The starting design was a 76-residue minibinder whose three helices lay against an EthD domain-containing protein from Alphaproteobacteria, with its C-terminal tail tucked among largely hydrophobic target residues.

Target sequence: MTVTLITLLKRREGMSKADFIRYYEETHRLIGEQVLAGHATRYVRRFLHPADGTEQHEDADVVTEIDFPDQAACDACLTALADPATAAMIAADEENLFDRNRIRMFTVEEHQSALPPLPR

Starting binder: SLKEIRRRRNLRRFMKEMKALLSEAAKAYKKASKGGKEAVNEDFIRRYNKLKEKYVSGGLLSERSFKLGVFMEFHL

Computed backbone of the complex, before any changes:
């Protein structure tokens, strides 16, 4: 059964949203891809923009999704990430990017509807 | 239950200690010269293993809860 991890993250204090997106996609994403290679099937960053244009304090800036084909793949990734040298390097990059007080991680229980095909 | 409350408390304590350790290692890693980074990593590994001994060998966390707690401190 597919394993999905969802994380809500906020940019660090003093960082513009544009700079946050640029750094995430130009630097942090590459680290994430390197760590997840061989383990995850999807690594998605969804940068959030309020639909009404009004930012609120409680808003996250990004929702990430990481998918694994099964629990064994997820556990192997957790083991690889627990390599302390790798962990120290990742933690150092996170200081450039995230407010560590505004992070929430979730496992997912997914339910899907069967919808009719779109009209031709 | 009392067991479940203690388990959650142990995980929170571990995560706080792990977060502090990672923050210290990250700062040391950024400051270190290219030649000094291996020494920073070796020190972190020693302290990480000591934390694992305290919580896993000490019976405070399962191996799985320990790995999950570590994973929750790294954000991709």
């Amino acid at each position: 059964m597919t394993v999905t991890l969802i994380t809500l993250l906020k940019r660090r204090e003093g960082m513009s949203k544009a700079d946050f997106i640029r750094y995430y996609e130009e630097t942090h994403r590459l680290i994430g891809e390197q760590v997840l290679a061989g383990h995850a099937t999807r690594y998605v960053r969804r940068f959030l923009h309020p639909a009404d244009g009004t930012e609120q304090h409680e808003d996250a800036d990004v929702v990430t999704e990481i998918d694994f084909p099964d629990q064994a793949a997820c556990d192997a990734c957790l083991t690889a990430l627990a390599d302390p040298a790798t962990a120290a390097m990742i933690a150092a990059d996170e200081e450039n990017l995230f407010d560590r007080n505004r992070i929430r991680m979730f496992t997912v229980e997914e339910h899907q509807s069967a919808l009719p095909p779109l009209p031709r | 239950s009392l067991k479940e409350i203690r388990r959650r408390r142990n995980l929170r304590r571990f995560m706080k200690e792990m977060k502090a350790l990672l923050s210290e290692a990250a700062k040391a890693y950024k400051k270190a010269s290219k030649g000094g980074k291996e020494a920073v990593n070796e020190d972190f590994i020693r302290r990480y293993n000591k934390l694992k001994e305290k919580y896993v060998s000490g019976g405070l966390l399962s191996e799985r809860s320990f790995k999950l707690g570590v994973f929750m401190e790294f954000h991709l």

The binder's first helix met target A91, E95 and N96, its second rested on target P84 and A87, and its third ran past target D75, L78, T79 and A82. All structures and binding effects here, however believable, were computed rather than measured.

The first candidate was F74->L, and its predicted affinity rose sharply. In the binder's tail, phenylalanine and leucine both sat against target L81, A87 and I90, so the smaller, branched side chain probably fitted the same hydrophobic patch more comfortably. Contacts also shifted along all three binder helices. This became the running best, and L74 was carried forward.

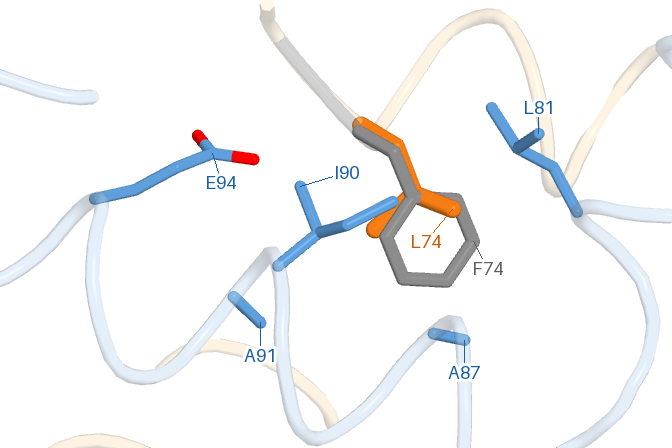
F74->L is shown with the old side chain in gray, the new in orange, and target residues including L81, A87 and I90 in blue. Each close-up shows one of several predicted models, with close polar atoms joined by dashes; the description keeps to bonds found in a majority of the models.

Against the running best, L76->I was computed to be about equivalent. The binder's last residue kept its backbone hydrogen bonds to target Y24 and Y43 and still nestled among target G32, V35, L36, I66 and I90, losing only its packing against Y43. The pocket apparently accepted either isomer, and leucine stayed.

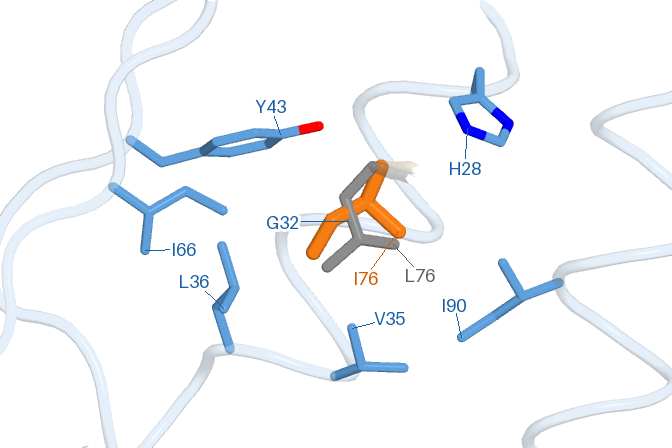
L76->I is shown among target G32, V35, L36, Y43, I66 and I90.

Y48->F gave a binder expected to be on par with the running best. This second-helix tyrosine had touched target P84 and hydrogen-bonded to the backbone of target A82. Phenylalanine kept only the ring contact, while binder I45 also reached P84, suggesting that the hydroxyl was dispensable.

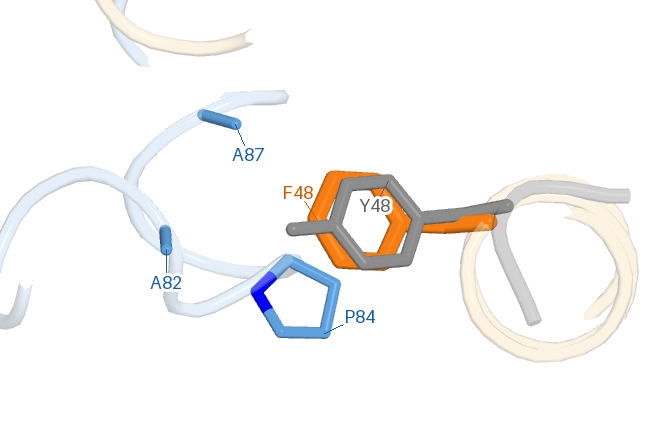
Y48->F appears beside target A82, P84 and A87.

The L2->E candidate was predicted to bind about as tightly as the running best. Neither side chain, at the start of the first helix, made lasting contact with the target, which probably explained why the added charge mattered so little.

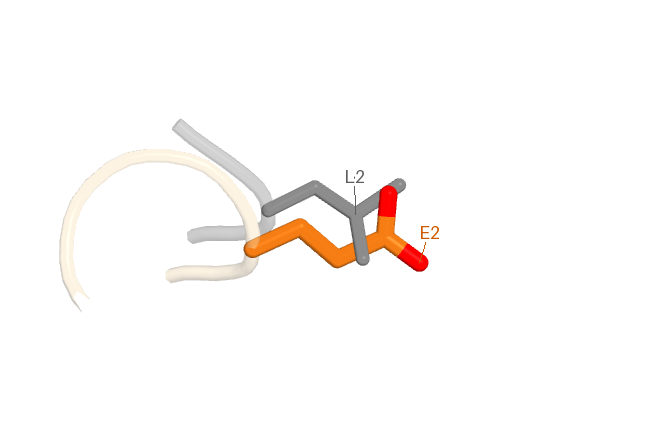
L2->E is shown with no target residue near enough to draw.

With L74->E, predicted affinity fell. Glutamate still lay against target L81, A87 and I90, but none of those side chains could pair with a carboxylate. The likely cost was pulling a charge out of water into a greasy patch.

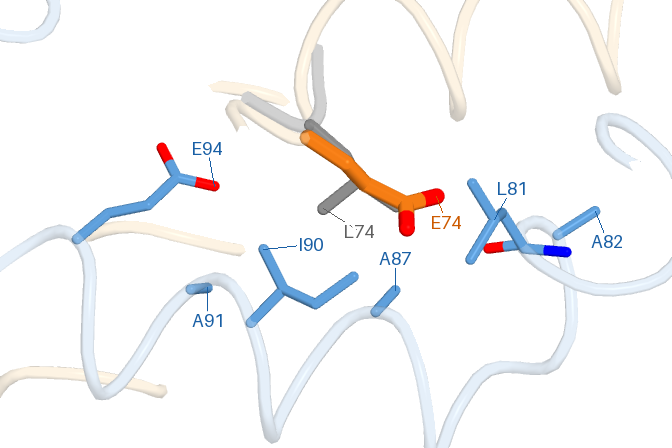
L74->E is shown against target L81, A87 and I90.

F44->W came out worse than the running best in the predictions. Both rings rested on target P84 and A88 from the second helix. With tryptophan, the first helix picked up contacts with target A88, M89 and A92, while binder K27 left target E95. The larger ring may have nudged the helices into a less favorable seating.

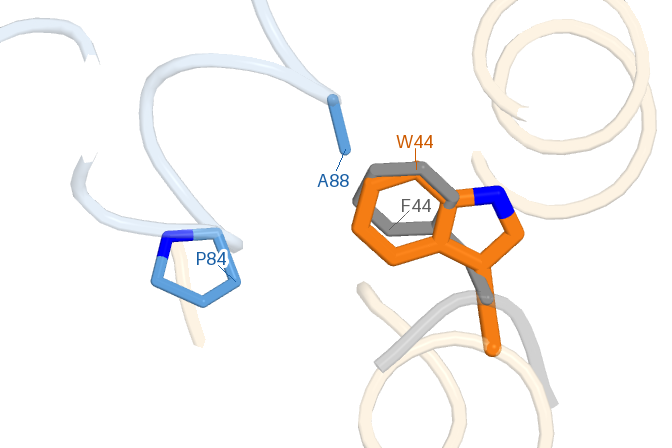
F44->W appears next to target P84 and A88.

M15->K left the modelled binding roughly level with the running best. This first-helix position had no persistent target partner as methionine or lysine, so there was presumably little to gain or lose.

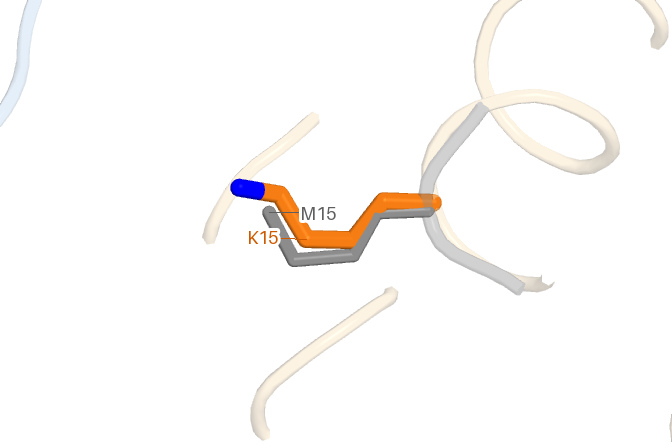
M15->K is shown without target residues, none being close enough.

The L22->Y candidate was predicted to bind far less tightly. Tyrosine touched target A91 from the first helix just as leucine had. Binder K27 lost target E95 and a few contacts formed elsewhere, none of which explained so large a drop. Perhaps the longer, rigid ring was hard to accommodate.

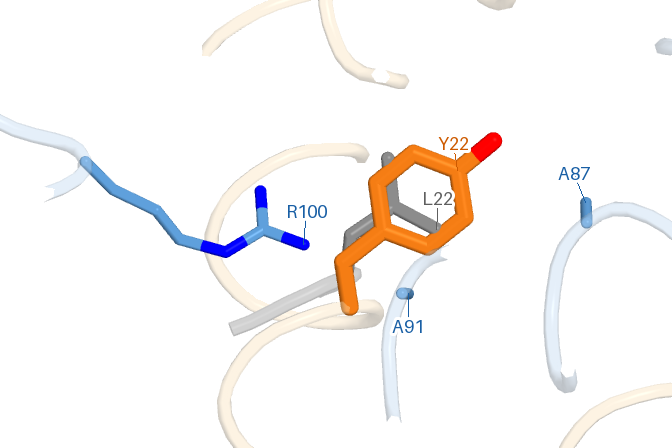
L22->Y is shown near target A87, A91 and R100.

Predicted affinity went down with K67->F. The third-helix lysine had lain along target T79 and A82 and donated a hydrogen bond to T79. Phenylalanine preserved the packing but had no donor, so the missing bond was a plausible cause.

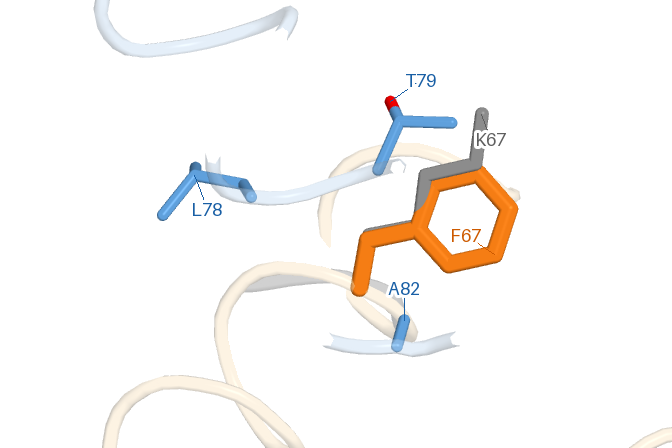
K67->F appears alongside target L78, T79 and A82.

Compared with the running best, H75->Q was computed to be much worse. The tail histidine had sat among target L9, E94, F98 and I103, with backbone hydrogen bonds to target H28 and E94. Glutamine retained all that but lost a further hydrogen bond to E94. That bond, the ring's shape, or both probably mattered.

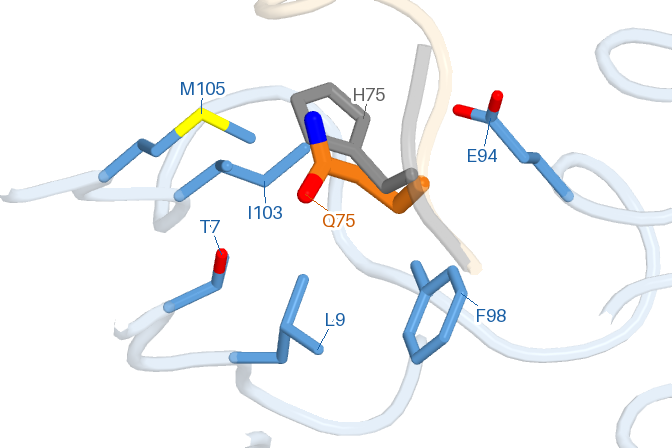
H75->Q is shown among target L9, E94, F98 and I103.

F71->M produced a binder expected to roughly match the running best. From the third helix, methionine reached the same target residues as phenylalanine: L5, L78, L81 and M105. Hydrophobic bulk seemed sufficient here, aromatic or not. F71 was retained.

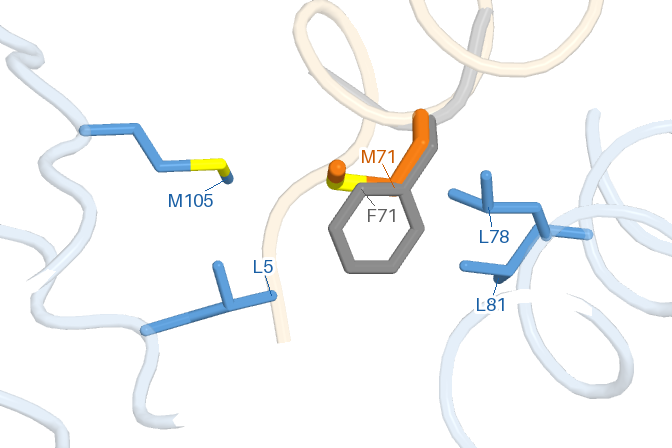
F71->M is shown with target L5, L78, L81 and M105.

The L68->Y candidate was modelled as binding about as tightly as the running best. Either third-helix residue leaned on target L78, and a new contact between binder M72 and target M105 brought no evident benefit.

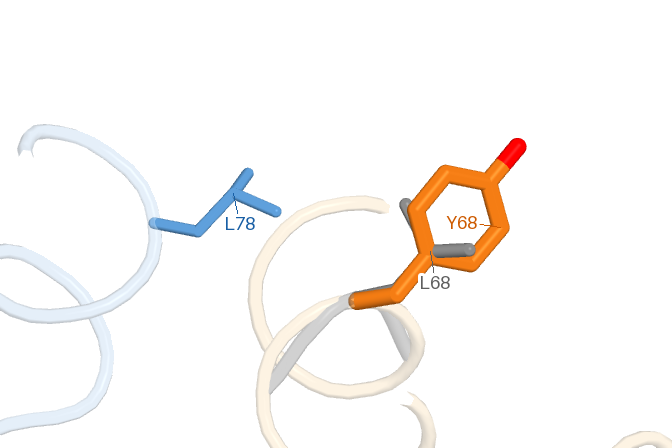
L68->Y appears beside target L78.

For F44->E, predicted affinity dropped. Glutamate gave up the phenylalanine's hold on target P84 and A88 and found no stable partner, although the first helix gained some contacts. Taken with the tryptophan result, this suggested a need for a hydrophobic side chain of about phenylalanine's size.

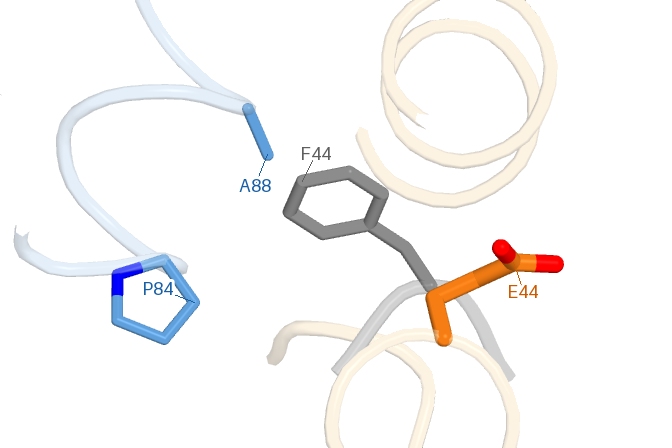
F44->E is shown by target P84 and A88.

S23->K was computed to be worse than the running best. The first-helix serine had only grazed target E95 and R100, and lysine grazed E95 alone. Such faint contacts did not settle the cause, though repulsion from target R100 was possible.

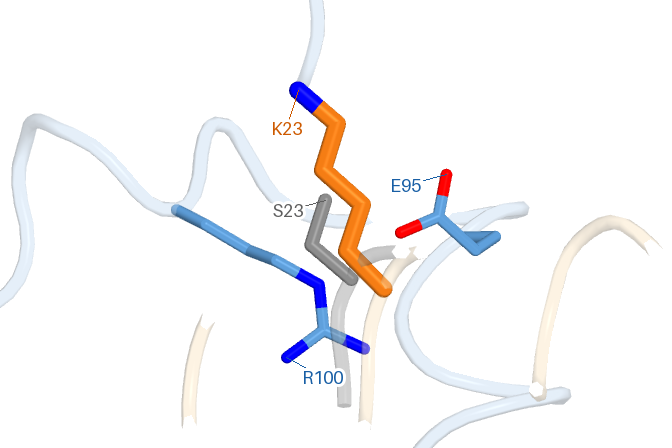
S23->K is shown near target E95 and R100.

M72->S gave a binder expected to be far looser. This third-helix methionine had merely brushed target M105, and serine made no lasting contact, while binder K67 slipped off target A82. Those losses seemed too small for the effect, so methionine may have helped support the binder's own structure near the tail.

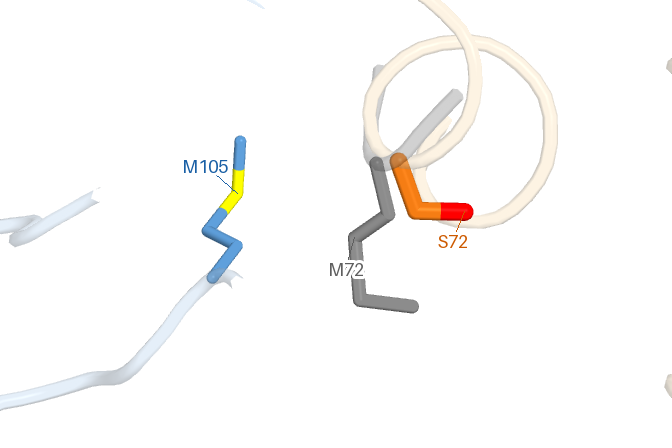
M72->S appears next to target M105.

The L76->E candidate was predicted to bind much more weakly, and it could not be placed reliably on the target. With no trustworthy new contacts to inspect, the likeliest explanation was that a charged side chain suited poorly the pocket lined by target V35, L36, I66 and I90.

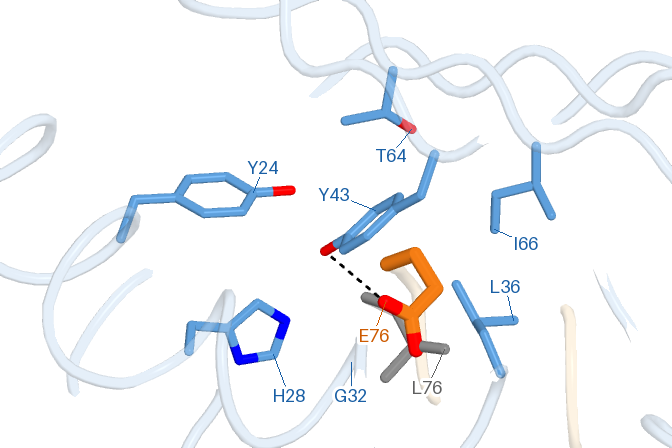
L76->E is shown with target Y24, L36, Y43 and I66.

Predicted affinity fell steeply with H75->R. Arginine kept the histidine's packing partners and backbone bonds and added a hydrogen bond to the backbone of target R100. Like glutamine, however, it lost the additional bond to target E94, and binder L76 also came away from target G32. Both replacements pointed to a site that favored histidine's particular geometry.

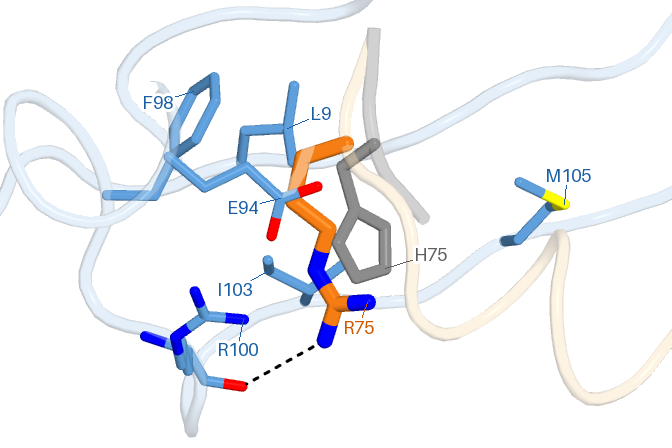
H75->R is shown among target L9, E94, F98, R100 and I103.

Set against the running best, L76->W was computed to be far worse. Tryptophan reached target L81 but lost target V35 and L36, along with the backbone hydrogen bond to target Y43. It was probably too bulky to sit where leucine and isoleucine had.

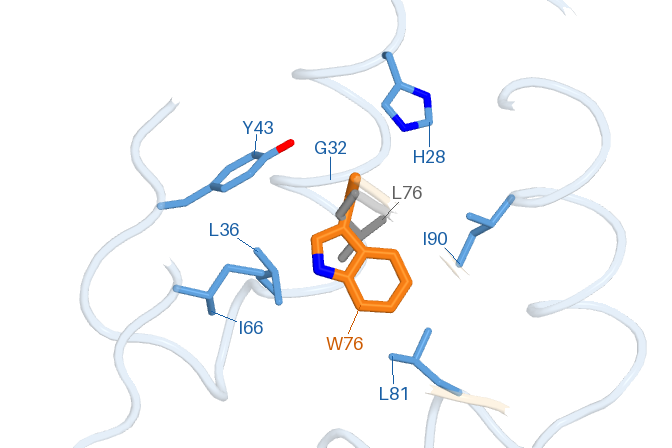
L76->W appears with target L36, Y43, I66, L81 and I90.

A25->F yielded a binder expected to be tighter than the running best. Alanine had made no sustained contact from the first helix, whereas phenylalanine reached target A88 and A92, whose small side chains plausibly left a flat hydrophobic surface for a ring. Binder K27 also went from simply touching target E95 to forming a salt bridge with it. The replacement was kept.

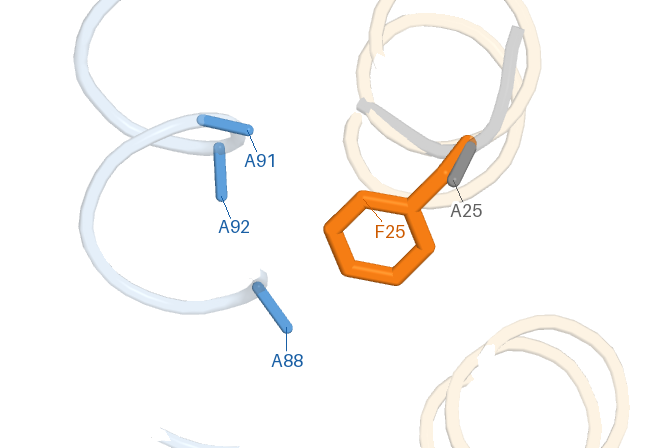
A25->F is shown beside target A88, A91 and A92.

The best design overall therefore carried F74->L and A25->F. It was predicted to bind far better than the starting design, with a confidently modelled interface.

Final binder: SLKEIRRRRNLRRFMKEMKALLSEFAKAYKKASKGGKEAVNEDFIRRYNKLKEKYVSGGLLSERSFKLGVFMELHL

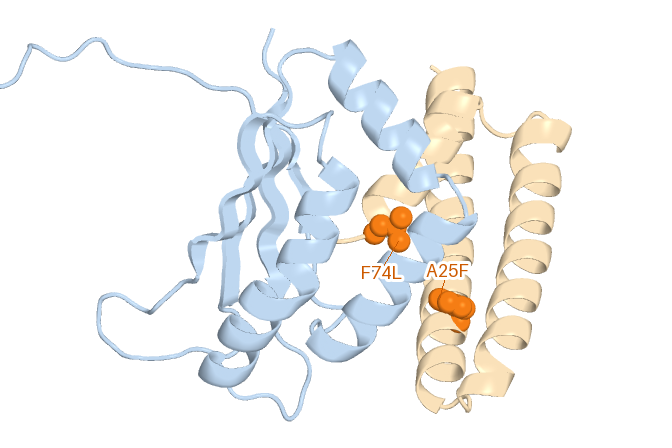
The whole final complex is shown with the target in pale blue, the binder in pale orange, and side chains that differ from the start as orange spheres.

For this target, the predictions favored above all a closely fitted binder tail: leucine at 74 against target L81, A87 and I90, histidine at 75 bonded to target E94, and leucine or isoleucine at 76 with its backbone bonded to target Y24 and Y43. Along the binder's helices, they favored phenylalanine at 25 and 44 over the target's P84, A88 and A92 surface, lysine at 67 for target T79, and phenylalanine or methionine at 71. Binder L22, S23 and M72 were worth keeping despite their sparse contacts, while positions 2, 15, 48 and 68 tolerated the one replacement each received. The things to avoid were charge at the hydrophobic positions 44, 74 and 76, oversized rings at 22, 44, 74 and 76, and replacements that gave up the side-chain hydrogen bonds at 67 and 75.